Designing a minibinder for a Methanobrevibacter arboriphilus FkbM family methyltransferase

Target, the methyltransferase sequence: MIECIDEDIITINGVSFNNSGGVFIQLLFEVFIWEEYYLEECLESEKTVIDVGANIGDSSLYFANKGYTVFGFEPISEVYSIATENINLNPELKDNVTLINKAVSCKKGKIKIYKNPENSGGHSGYGSNNEYNYDEFDLVETTTLGDIINEYNIDPYALKIDCEGCEVDIIMNSDLSDFKIIYFEHHNFLTGINHEILVNKLKSEGFMIVGENKFNKQVDTILMRNNFK

Starting minibinder, the first working design: MLKKMLKMLVNGARGVLESKGYNMSNARIVMIVKELPSEPDDDRDYYKVRITFFIPGDEDDDDEDVTETFRLLLAVPKN

Here is the predicted structure of the unmutated complex.
């Protein structure tokens, strides 16, 4: 059920978002209509999803609406603020979502995230004059899955990874064997790595493919489960 | 408000297909909108919306034409 309260607020399956006149409609369709990150209803209490790349809170609220406890990670501060506003629009789900403004990596530290080059100090954005924007960045703190699990006292269950390149680092350099469900989106054109390398690493940890979409060999969407745990 | 919402639904559905790697440049769209019954005191109008995309195959890859359909239930305020 899609409900439009006004031009800026959209409700999909009982979950409300600030849609800014339709700017985010594709993301909401991917999560709620296409169900790219499909999970079944959580019938037992206290199952947890670690949501790497929470974006506007769309996937985190989808998982919370399914009855999961969610720890969402969004490194871009402006996007994190939008996600926080969306979580606050959903008081019944809000207490089940913890949103953190950090990147997930295999190592703790800081990384640079460059800001939108459109706002280059009043420059009109002419030509290739992006030199002035190279100094505009946020230093974003990183954390690791191990530190997340320990800090929040998480019993590992589901891990969603959609972070436009960080999936290789996390999958290849983390022990994921305690998770039951892993979803990841792999951006072949960014990494130059065949997704089979990631899949084989996860198979060595007891996972099997239960869902897979391969489109134009640019982006692969893979759901893997360890059904024997 | 209905026309604006229907355009938004089409944009959402098209955007999903583009993100999955479909070439939407020559896609044809057929949208069927059916108004559903509502109680007189309901503050909403309800519609079944079916959006069908007919997507031509890539001539270079022997790809077949693809049809994708979205079936949606839409509620809009009566004013």
């Amino acid at each position: 059920m899609i409900e439009c309260i006004d031009e800026d607020i959209i409700t999909i399956n009982g979950v409300s978002f600030n849609n800014s006149g339709g700017v985010f409609i594709q993301l909401l369709f991917e999560v709620f209509i296409w169900e790219e990150y499909y999970l079944e209803e959580c019938l037992e209490s206290e199952k947890t999803v670690i949501d790497v790349g929470a974006n506007i809170g769309d996937s985190s609220l989808y998982f919370a609406n399914k009855g999961y406890t969610v720890f969402g990670f969004e490194p871009i501060s402006e996007v994190y603020s939008i996600a926080t506003e969306n979580i606050n629009l959903n008081p019944e789900l809000k207490d089940n979502v913890t949103l953190i403004n950090k990147a997930v990596s295999c190592k703790k530290g800081k990384i640079k995230i460059y800001k939108n080059p459109e706002n280059s100090g009043g420059h009109s954005g002419y030509g290739s004059n992006n030199e002035y924007n190279y100094d505009e960045f946020d230093l974003v703190e990183t954390t690791t899955l191990g530190d997340i699990i320990n800090e929040y006292n998480i019993d590992p269950y589901a891990l969603k990874i959609d972070c436009e390149g960080c999936e290789v680092d996390i999958i290849m350099n983390s022990d994921l064997s305690d998770f039951k469900i892993i979803y990841f989106e792999h951006h072949n054109f960014l990494t130059g790595i065949n997704h089979e390398i990631l899949v084989n690493k996860l198979k060595s940890e007891g996972f099997m493919i239960v869902g897979e979409n391969k489109f134009n060999k640019q982006v692969d969407t893979i759901l893997m489960r360890n059904n024997f745990k | 408000m209905l026309k604006k919402m229907l355009k938004m639904l089409v944009n959402g559905a098209r955007g999903v297909l583009e993100s999955k790697g479909y070439n939407m440049s020559n896609a044809r769209i057929v949208m069927i909108v059916k108004e559903l019954p509502s109680e007189p005191d309901d503050d909403r109008d309800y519609y079944k919306v079916r959006i069908t995309f007919f997507i031509p195959g890539d001539e270079d890859d022997d790809d077949e034409d693809v049809t994708e359909t979205f079936r949606l239930l839409l509620a809009v305020p009566k004013n």

All structures and changes in binding described here are computed predictions, not measurements.

Mutant 1. What do Lys20Glu, in the binder's helix, and Phe70Asp, in its third strand, do together? Result: They are predicted to weaken binding greatly. Both original residues lie against target Trp34, and Lys20 also touches target Phe215 and forms a salt bridge with Glu36. The mutant has no reliable placement, perhaps because it brings negative charge to an aromatic and acidic patch.

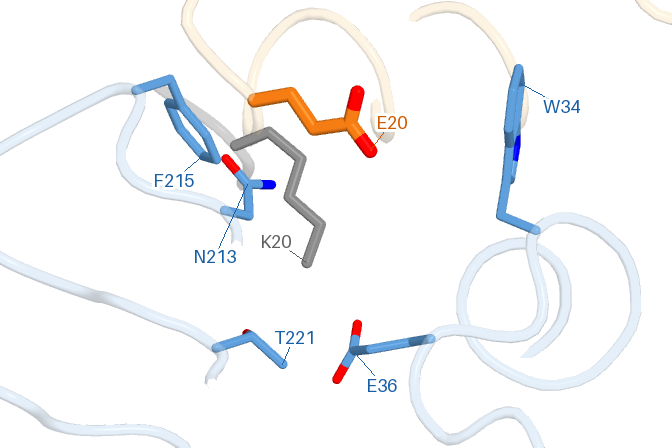
Lys20Glu near target Trp34, Glu36 and Phe215, with the old side chain gray, the new one orange and target residues blue. Dashes in these pictures mark polar contacts in a single prediction; the text follows the consensus of the predictions, so the two can differ.

Mutant 2. How do Leu72Asn and Pro77Gln, both in the third strand, fare? Result: Predicted affinity decreases sharply. Leu72 rests on target Ile2, Phe29 and Ile33, and Pro77 on target Cys4. Polar amides probably suit these nonpolar partners poorly, and no dependable complex emerges.

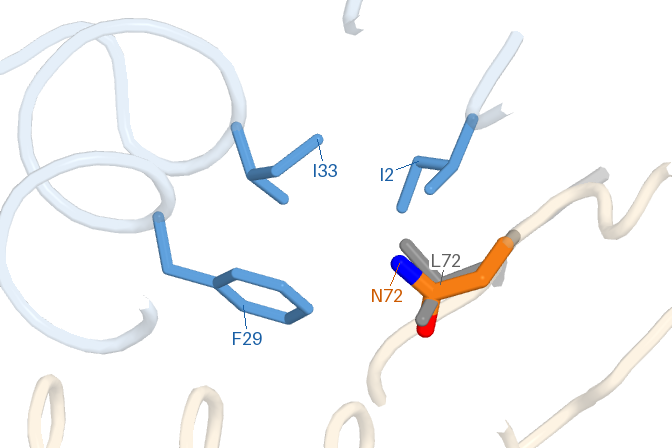
Leu72Asn overlaid on the earlier pose, with target Ile2, Phe29 and Ile33.

Mutant 3. What follows from Met8Phe and Ser19Asn in the helix? Result: The pair is expected to hurt badly. Met8 fits against target Ile10, Gly22 and Ile25, while Ser19 hydrogen-bonds to target Glu30. A rigid ring may not fit where flexible methionine does, but the mutant's position is too uncertain to tell.

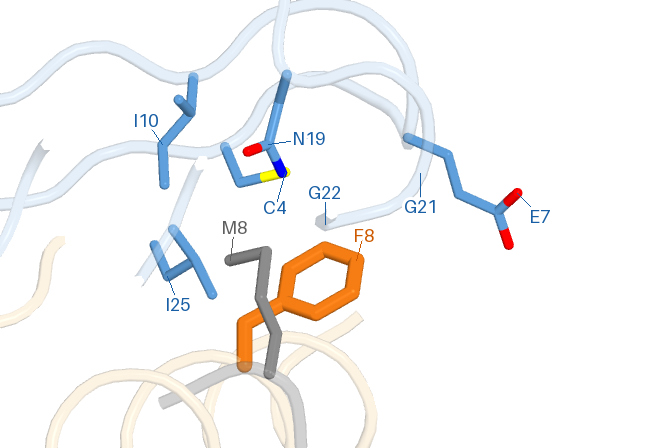
Met8Phe beside target Ile10, Gly22 and Ile25.

Mutant 4. What does Leu72Phe do alone? Result: It is predicted to impair binding. The ring keeps leucine's partners, target Ile2, Phe29 and Ile33, but binder Ala13 loses contact with Phe29. In this setting, the extra bulk may disturb neighboring packing.

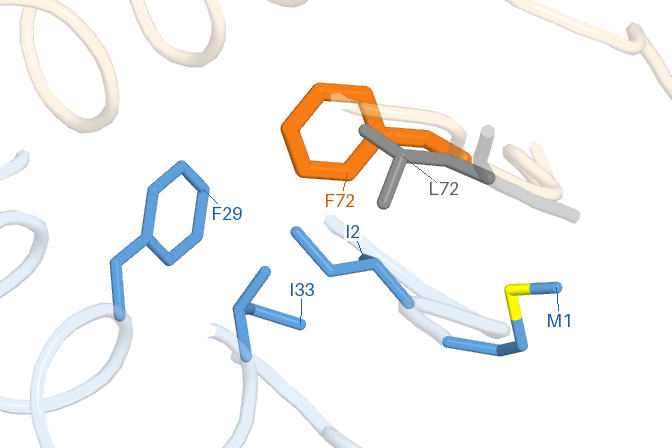
Leu72Phe among target Ile2, Phe29 and Ile33.

Mutant 5. What about Lys20His, Ala75Ser and Pro77Tyr? Result: Predicted affinity falls steeply. His20 trades the salt bridge for hydrogen bonds to target Trp34 and Glu36. Ser75 lacks alanine's backbone hydrogen bonds to target Ile2 and Cys4, and Tyr77 meets target Ile5 and Asp6 instead of Cys4. Binder Met8, Phe70 and Leu72 also lose contacts, suggesting that the strand pairing loosens along with the packing around it.

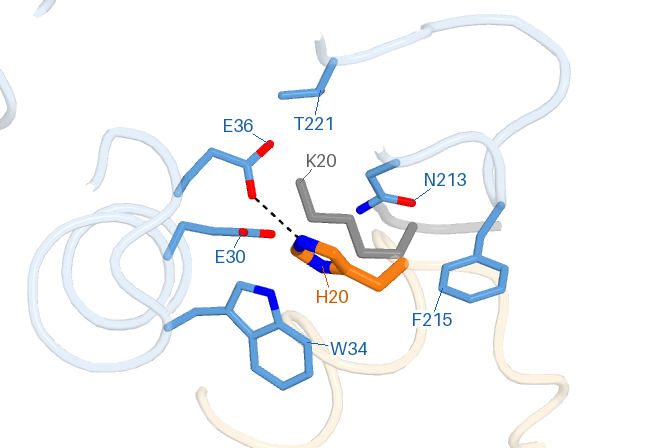
Lys20His near target Trp34, Glu36 and Phe215.

Mutant 6. How does Leu74His affect the third strand? Result: This single change is predicted to diminish binding severely. Leu74 sits against target Ile2, and with histidine the binder finds no credible pose. The position appears to need a nonpolar side chain.

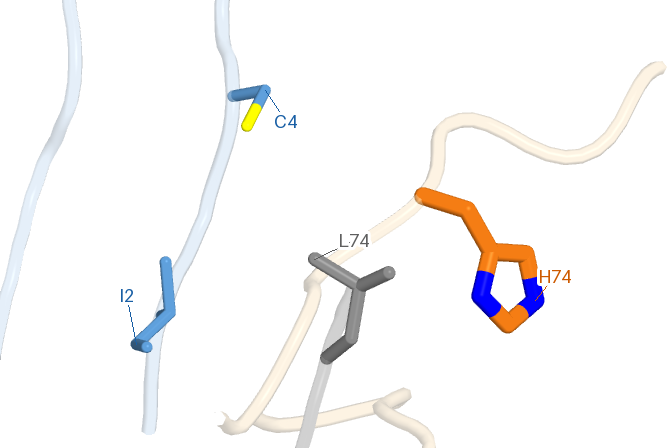
Leu74His overlaid on the earlier pose, with target Ile2 and Cys4.

Mutant 7. What happens with Met8Asn and Lys20Glu? Result: They are expected to hurt considerably. Asparagine is shorter than the methionine that reaches target Ile10 and Ile25, and glutamate may repel target Glu36. With no trustworthy complex, the two effects cannot be separated.

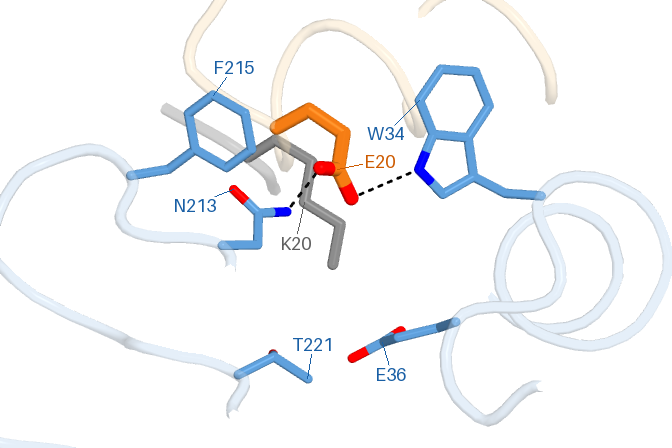
Lys20Glu beside target Trp34, Glu36 and Phe215.

Mutant 8. How does the helix respond to Lys4Arg, Met5Asp and Ser19Gln? Result: Predicted affinity decreases greatly, and placement becomes unreliable. Lys4 pairs with target Glu7, Met5 touches target Cys4, and Ser19 bonds to target Glu30. Putting a charge at nonpolar position 5 is a plausible cause, though it is not tested alone.

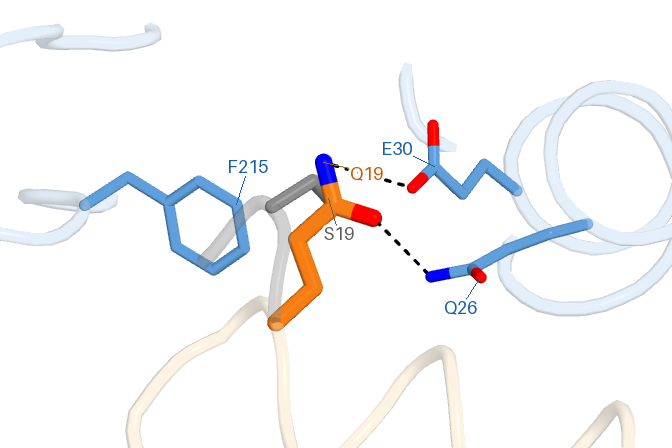
Ser19Gln near target Gln26, Glu30 and Phe215.

Mutant 9. What do Met8Gln, Leu9Phe and Arg14Val do in the helix? Result: They are predicted to strengthen binding. Gln8 gives up methionine's contacts with target Ile10 and Ile25 but hydrogen-bonds to target Asn19 and the Gly21 backbone. Phe9 takes over those two isoleucines while keeping leucine's partners, target Ile2 and Phe29. Position 14 makes no lasting contact either way. The new polar bonds and wider packing may complement each other, and this mutant becomes the working design.

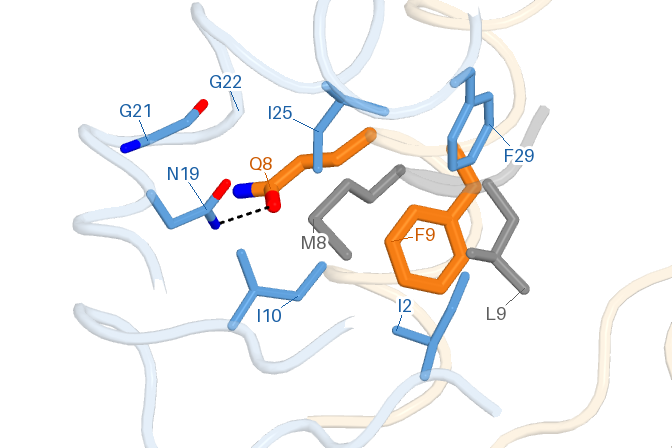
Met8Gln and Leu9Phe with target Ile2, Ile10, Asn19, Gly21, Ile25 and Phe29.

Mutant 10. What is the effect of Leu72Gly? Result: It is predicted to weaken binding substantially. Glycine only grazes target Ile2 and loses Phe29 and Ile33. The binder shifts, and a new salt bridge from its Arg44 to target Asp6 does not compensate. A side chain at 72 seems to hold the strand in place.

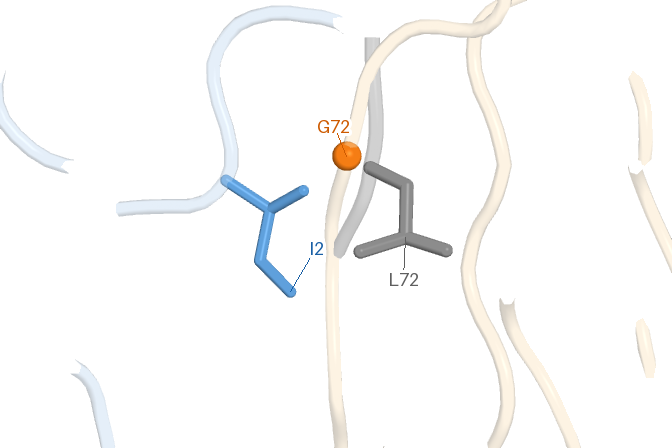
Leu72Gly near target Ile2, with the old and new binders superimposed.

Mutant 11. How do Arg44Lys, in the second strand, and Leu73Glu, in the third, fare? Result: A large decrease in affinity is predicted. Arg44 forms a salt bridge with target Glu3, while Leu73 touches target Met1 and pairs backbones with Ile2. No convincing pose remains. Lysine keeps the positive charge, so glutamate is the likelier, though unproven, cause.

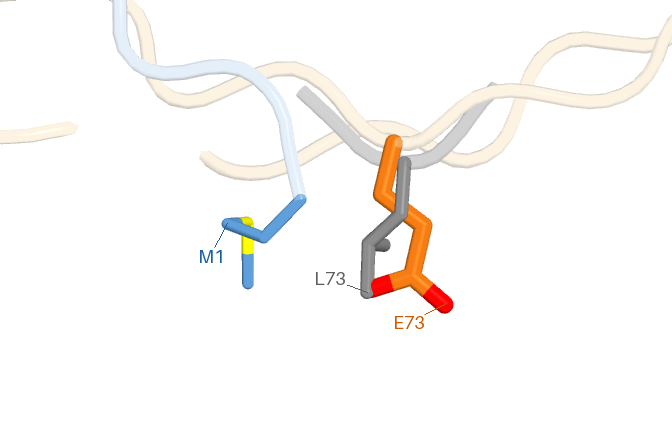
Leu73Glu overlaid on the earlier pose, beside target Met1.

Mutant 12. What does Gly12Arg do midway along the helix? Result: It is expected to hurt severely. Gly12 just brushes target Ile25, Gln26 and Phe29, and the arginine mutant cannot be placed reliably. Glycine probably lets the two helices approach closely, leaving no room for a long side chain.

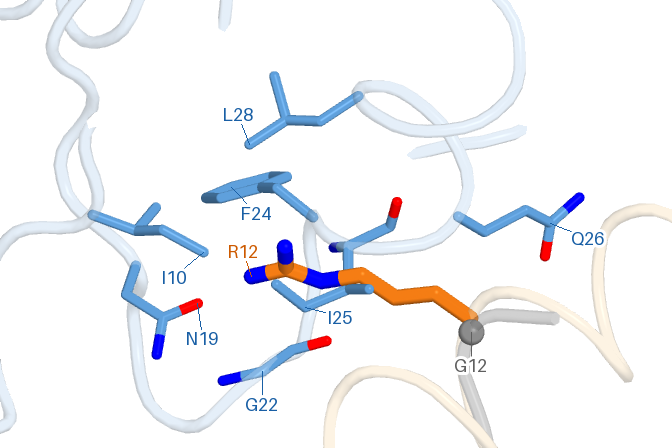
Gly12Arg overlaid on the earlier pose, near target Ile25 and Gln26.

Mutant 13. What does Val16Leu do one turn farther along? Result: It is predicted to improve binding and joins the working design. Leucine keeps valine's contacts with target Glu30 and Trp34 and exchanges Gln26 for Phe29. Binder Lys20 gains a salt bridge to Glu30, although binder Gly15 and Ser19 lose their hydrogen bonds to Gln26 and Glu30. The longer side chain may fill the space between the aromatic rings better.

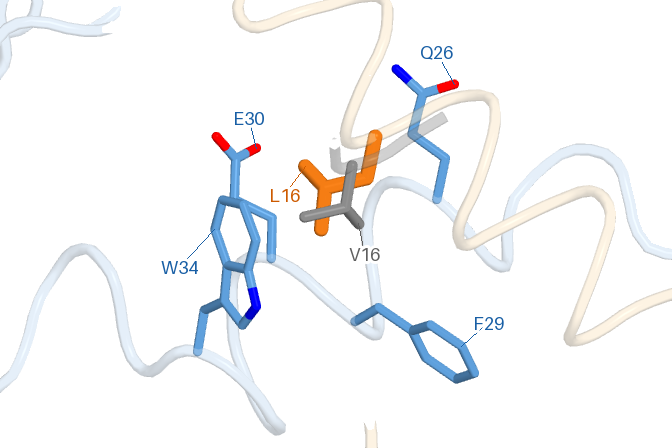
Val16Leu among target Gln26, Phe29, Glu30 and Trp34.

Mutant 14. What happens when Phe53Ala, in the second strand, accompanies Leu72Phe? Result: Predicted affinity increases, and both changes enter the working design. Phe72 contacts target Ile2 and Phe29 but no longer Ile33, while binder Leu16 picks up target Gln26. Position 53 has no persistent target contact before or after. Since Leu72Phe is unfavorable in mutant 4, Ala53 or the intervening helix changes may accommodate the ring, but the contacts do not settle this.

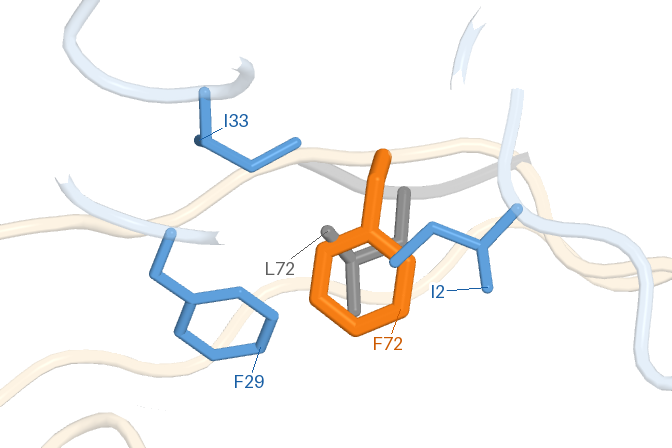
Leu72Phe with target Ile2, Phe29 and Ile33.

Mutant 15. What about Gly15Phe, Phe72Met and Ala75Leu? Result: They are predicted to impair binding markedly, leaving no dependable pose. Gly15 skims target Gln26, and Ala75 lies against target Glu3 within the strand pairing, so either larger replacement could crowd the interface. Methionine also removes the ring facing target Ile2 and Phe29.

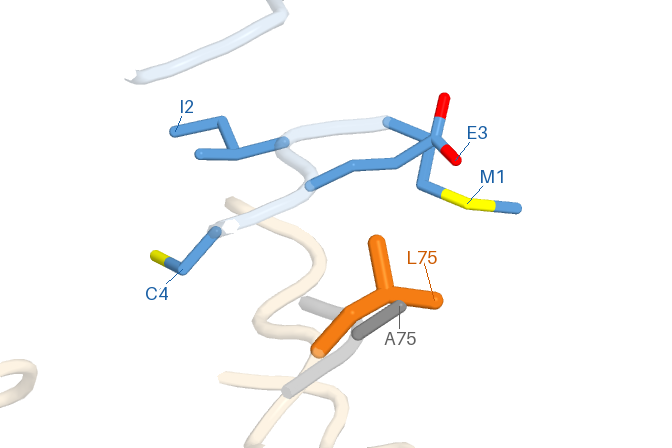
Ala75Leu overlaid on the earlier pose, along target Ile2, Glu3 and Cys4.

Mutant 16. How do Leu16Asn, Tyr22Phe and Phe72Tyr fare? Result: Predicted affinity drops sharply, and the binder's position is uncertain. Asn16 and Tyr72 would both bring polar groups near target Phe29, probably a poor match. The loop residue Tyr22, which leans on target Phe215 and Asn216, also loses its hydroxyl.

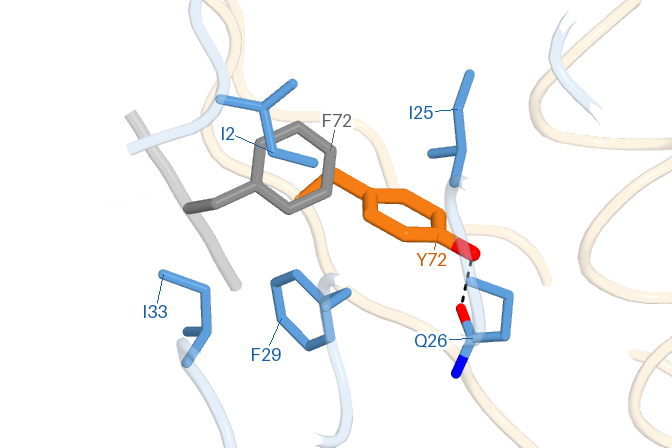
Phe72Tyr near target Ile2, Phe29 and Ile33.

Mutant 17. What do Arg44Lys and Leu73Glu do in the updated working design? Result: They are again predicted to diminish binding greatly. As in mutant 11, they alter the partners of target Glu3 and Met1 and yield no credible complex. The changes adopted since then do not offset them.

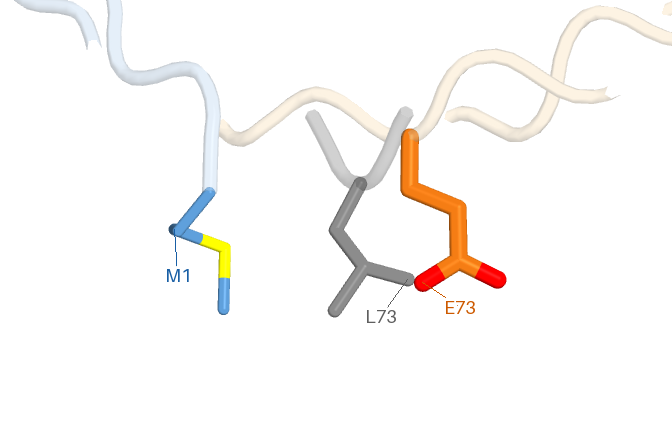
Leu73Glu beside target Met1.

Mutant 18. What does Asp61Glu do in a binder loop? Result: Predicted binding is essentially unchanged, and the working design keeps Asp61. Both acids only graze target Lys217, so the extra length probably matters little.

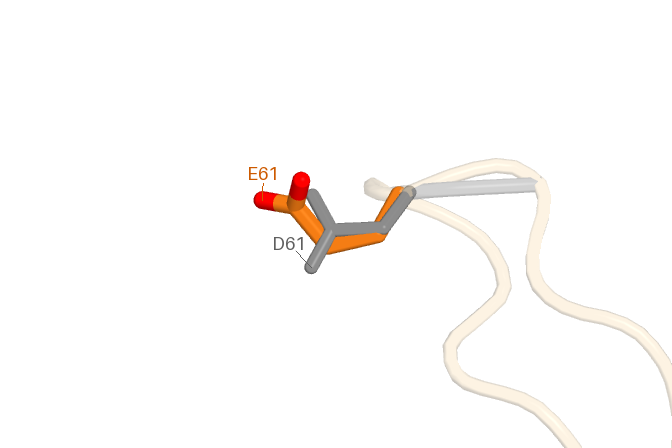
Asp61Glu, with no target residue close enough to be drawn.

The best design is mutant 14, which carries Met8Gln, Leu9Phe, Arg14Val, Val16Leu, Phe53Ala and Leu72Phe. It has a confidently modelled interface and is predicted to bind far better than the start.

Final sequence: MLKKMLKQFVNGAVGLLESKGYNMSNARIVMIVKELPSEPDDDRDYYKVRITAFIPGDEDDDDEDVTETFRFLLAVPKN

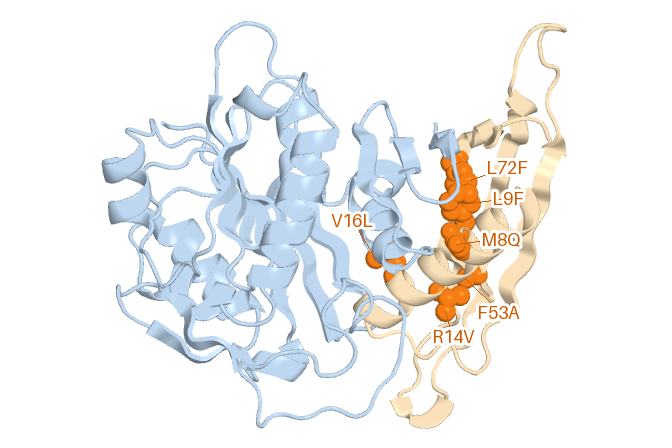
The final complex, with the target pale blue, the binder pale orange and side chains that differ from the start as orange spheres.

The predictions favor a binder that covers the target's nonpolar Ile2, Ile25, Phe29 and Trp34 with Phe9, Leu16, Phe70, Leu74 and a hydrophobic residue at 72, where phenylalanine is favored only alongside other changes. They also favor backbone pairing from binder Leu73 and Ala75 to target Ile2 and Cys4.

Around this core, the preferred design places Gln8 by target Asn19 and Gly21, and positive charges opposite the target's acids: Lys4 at Glu7, Arg44 at Glu3, and Lys20 at Glu30, Glu36 and Glu185.

Single changes argue against arginine at binder position 12, glycine at 72 and histidine at 74. Less directly, combined changes argue against acids at 5, 20, 70 and 73, polar groups at 16 and 72, and added bulk at 15 and 75.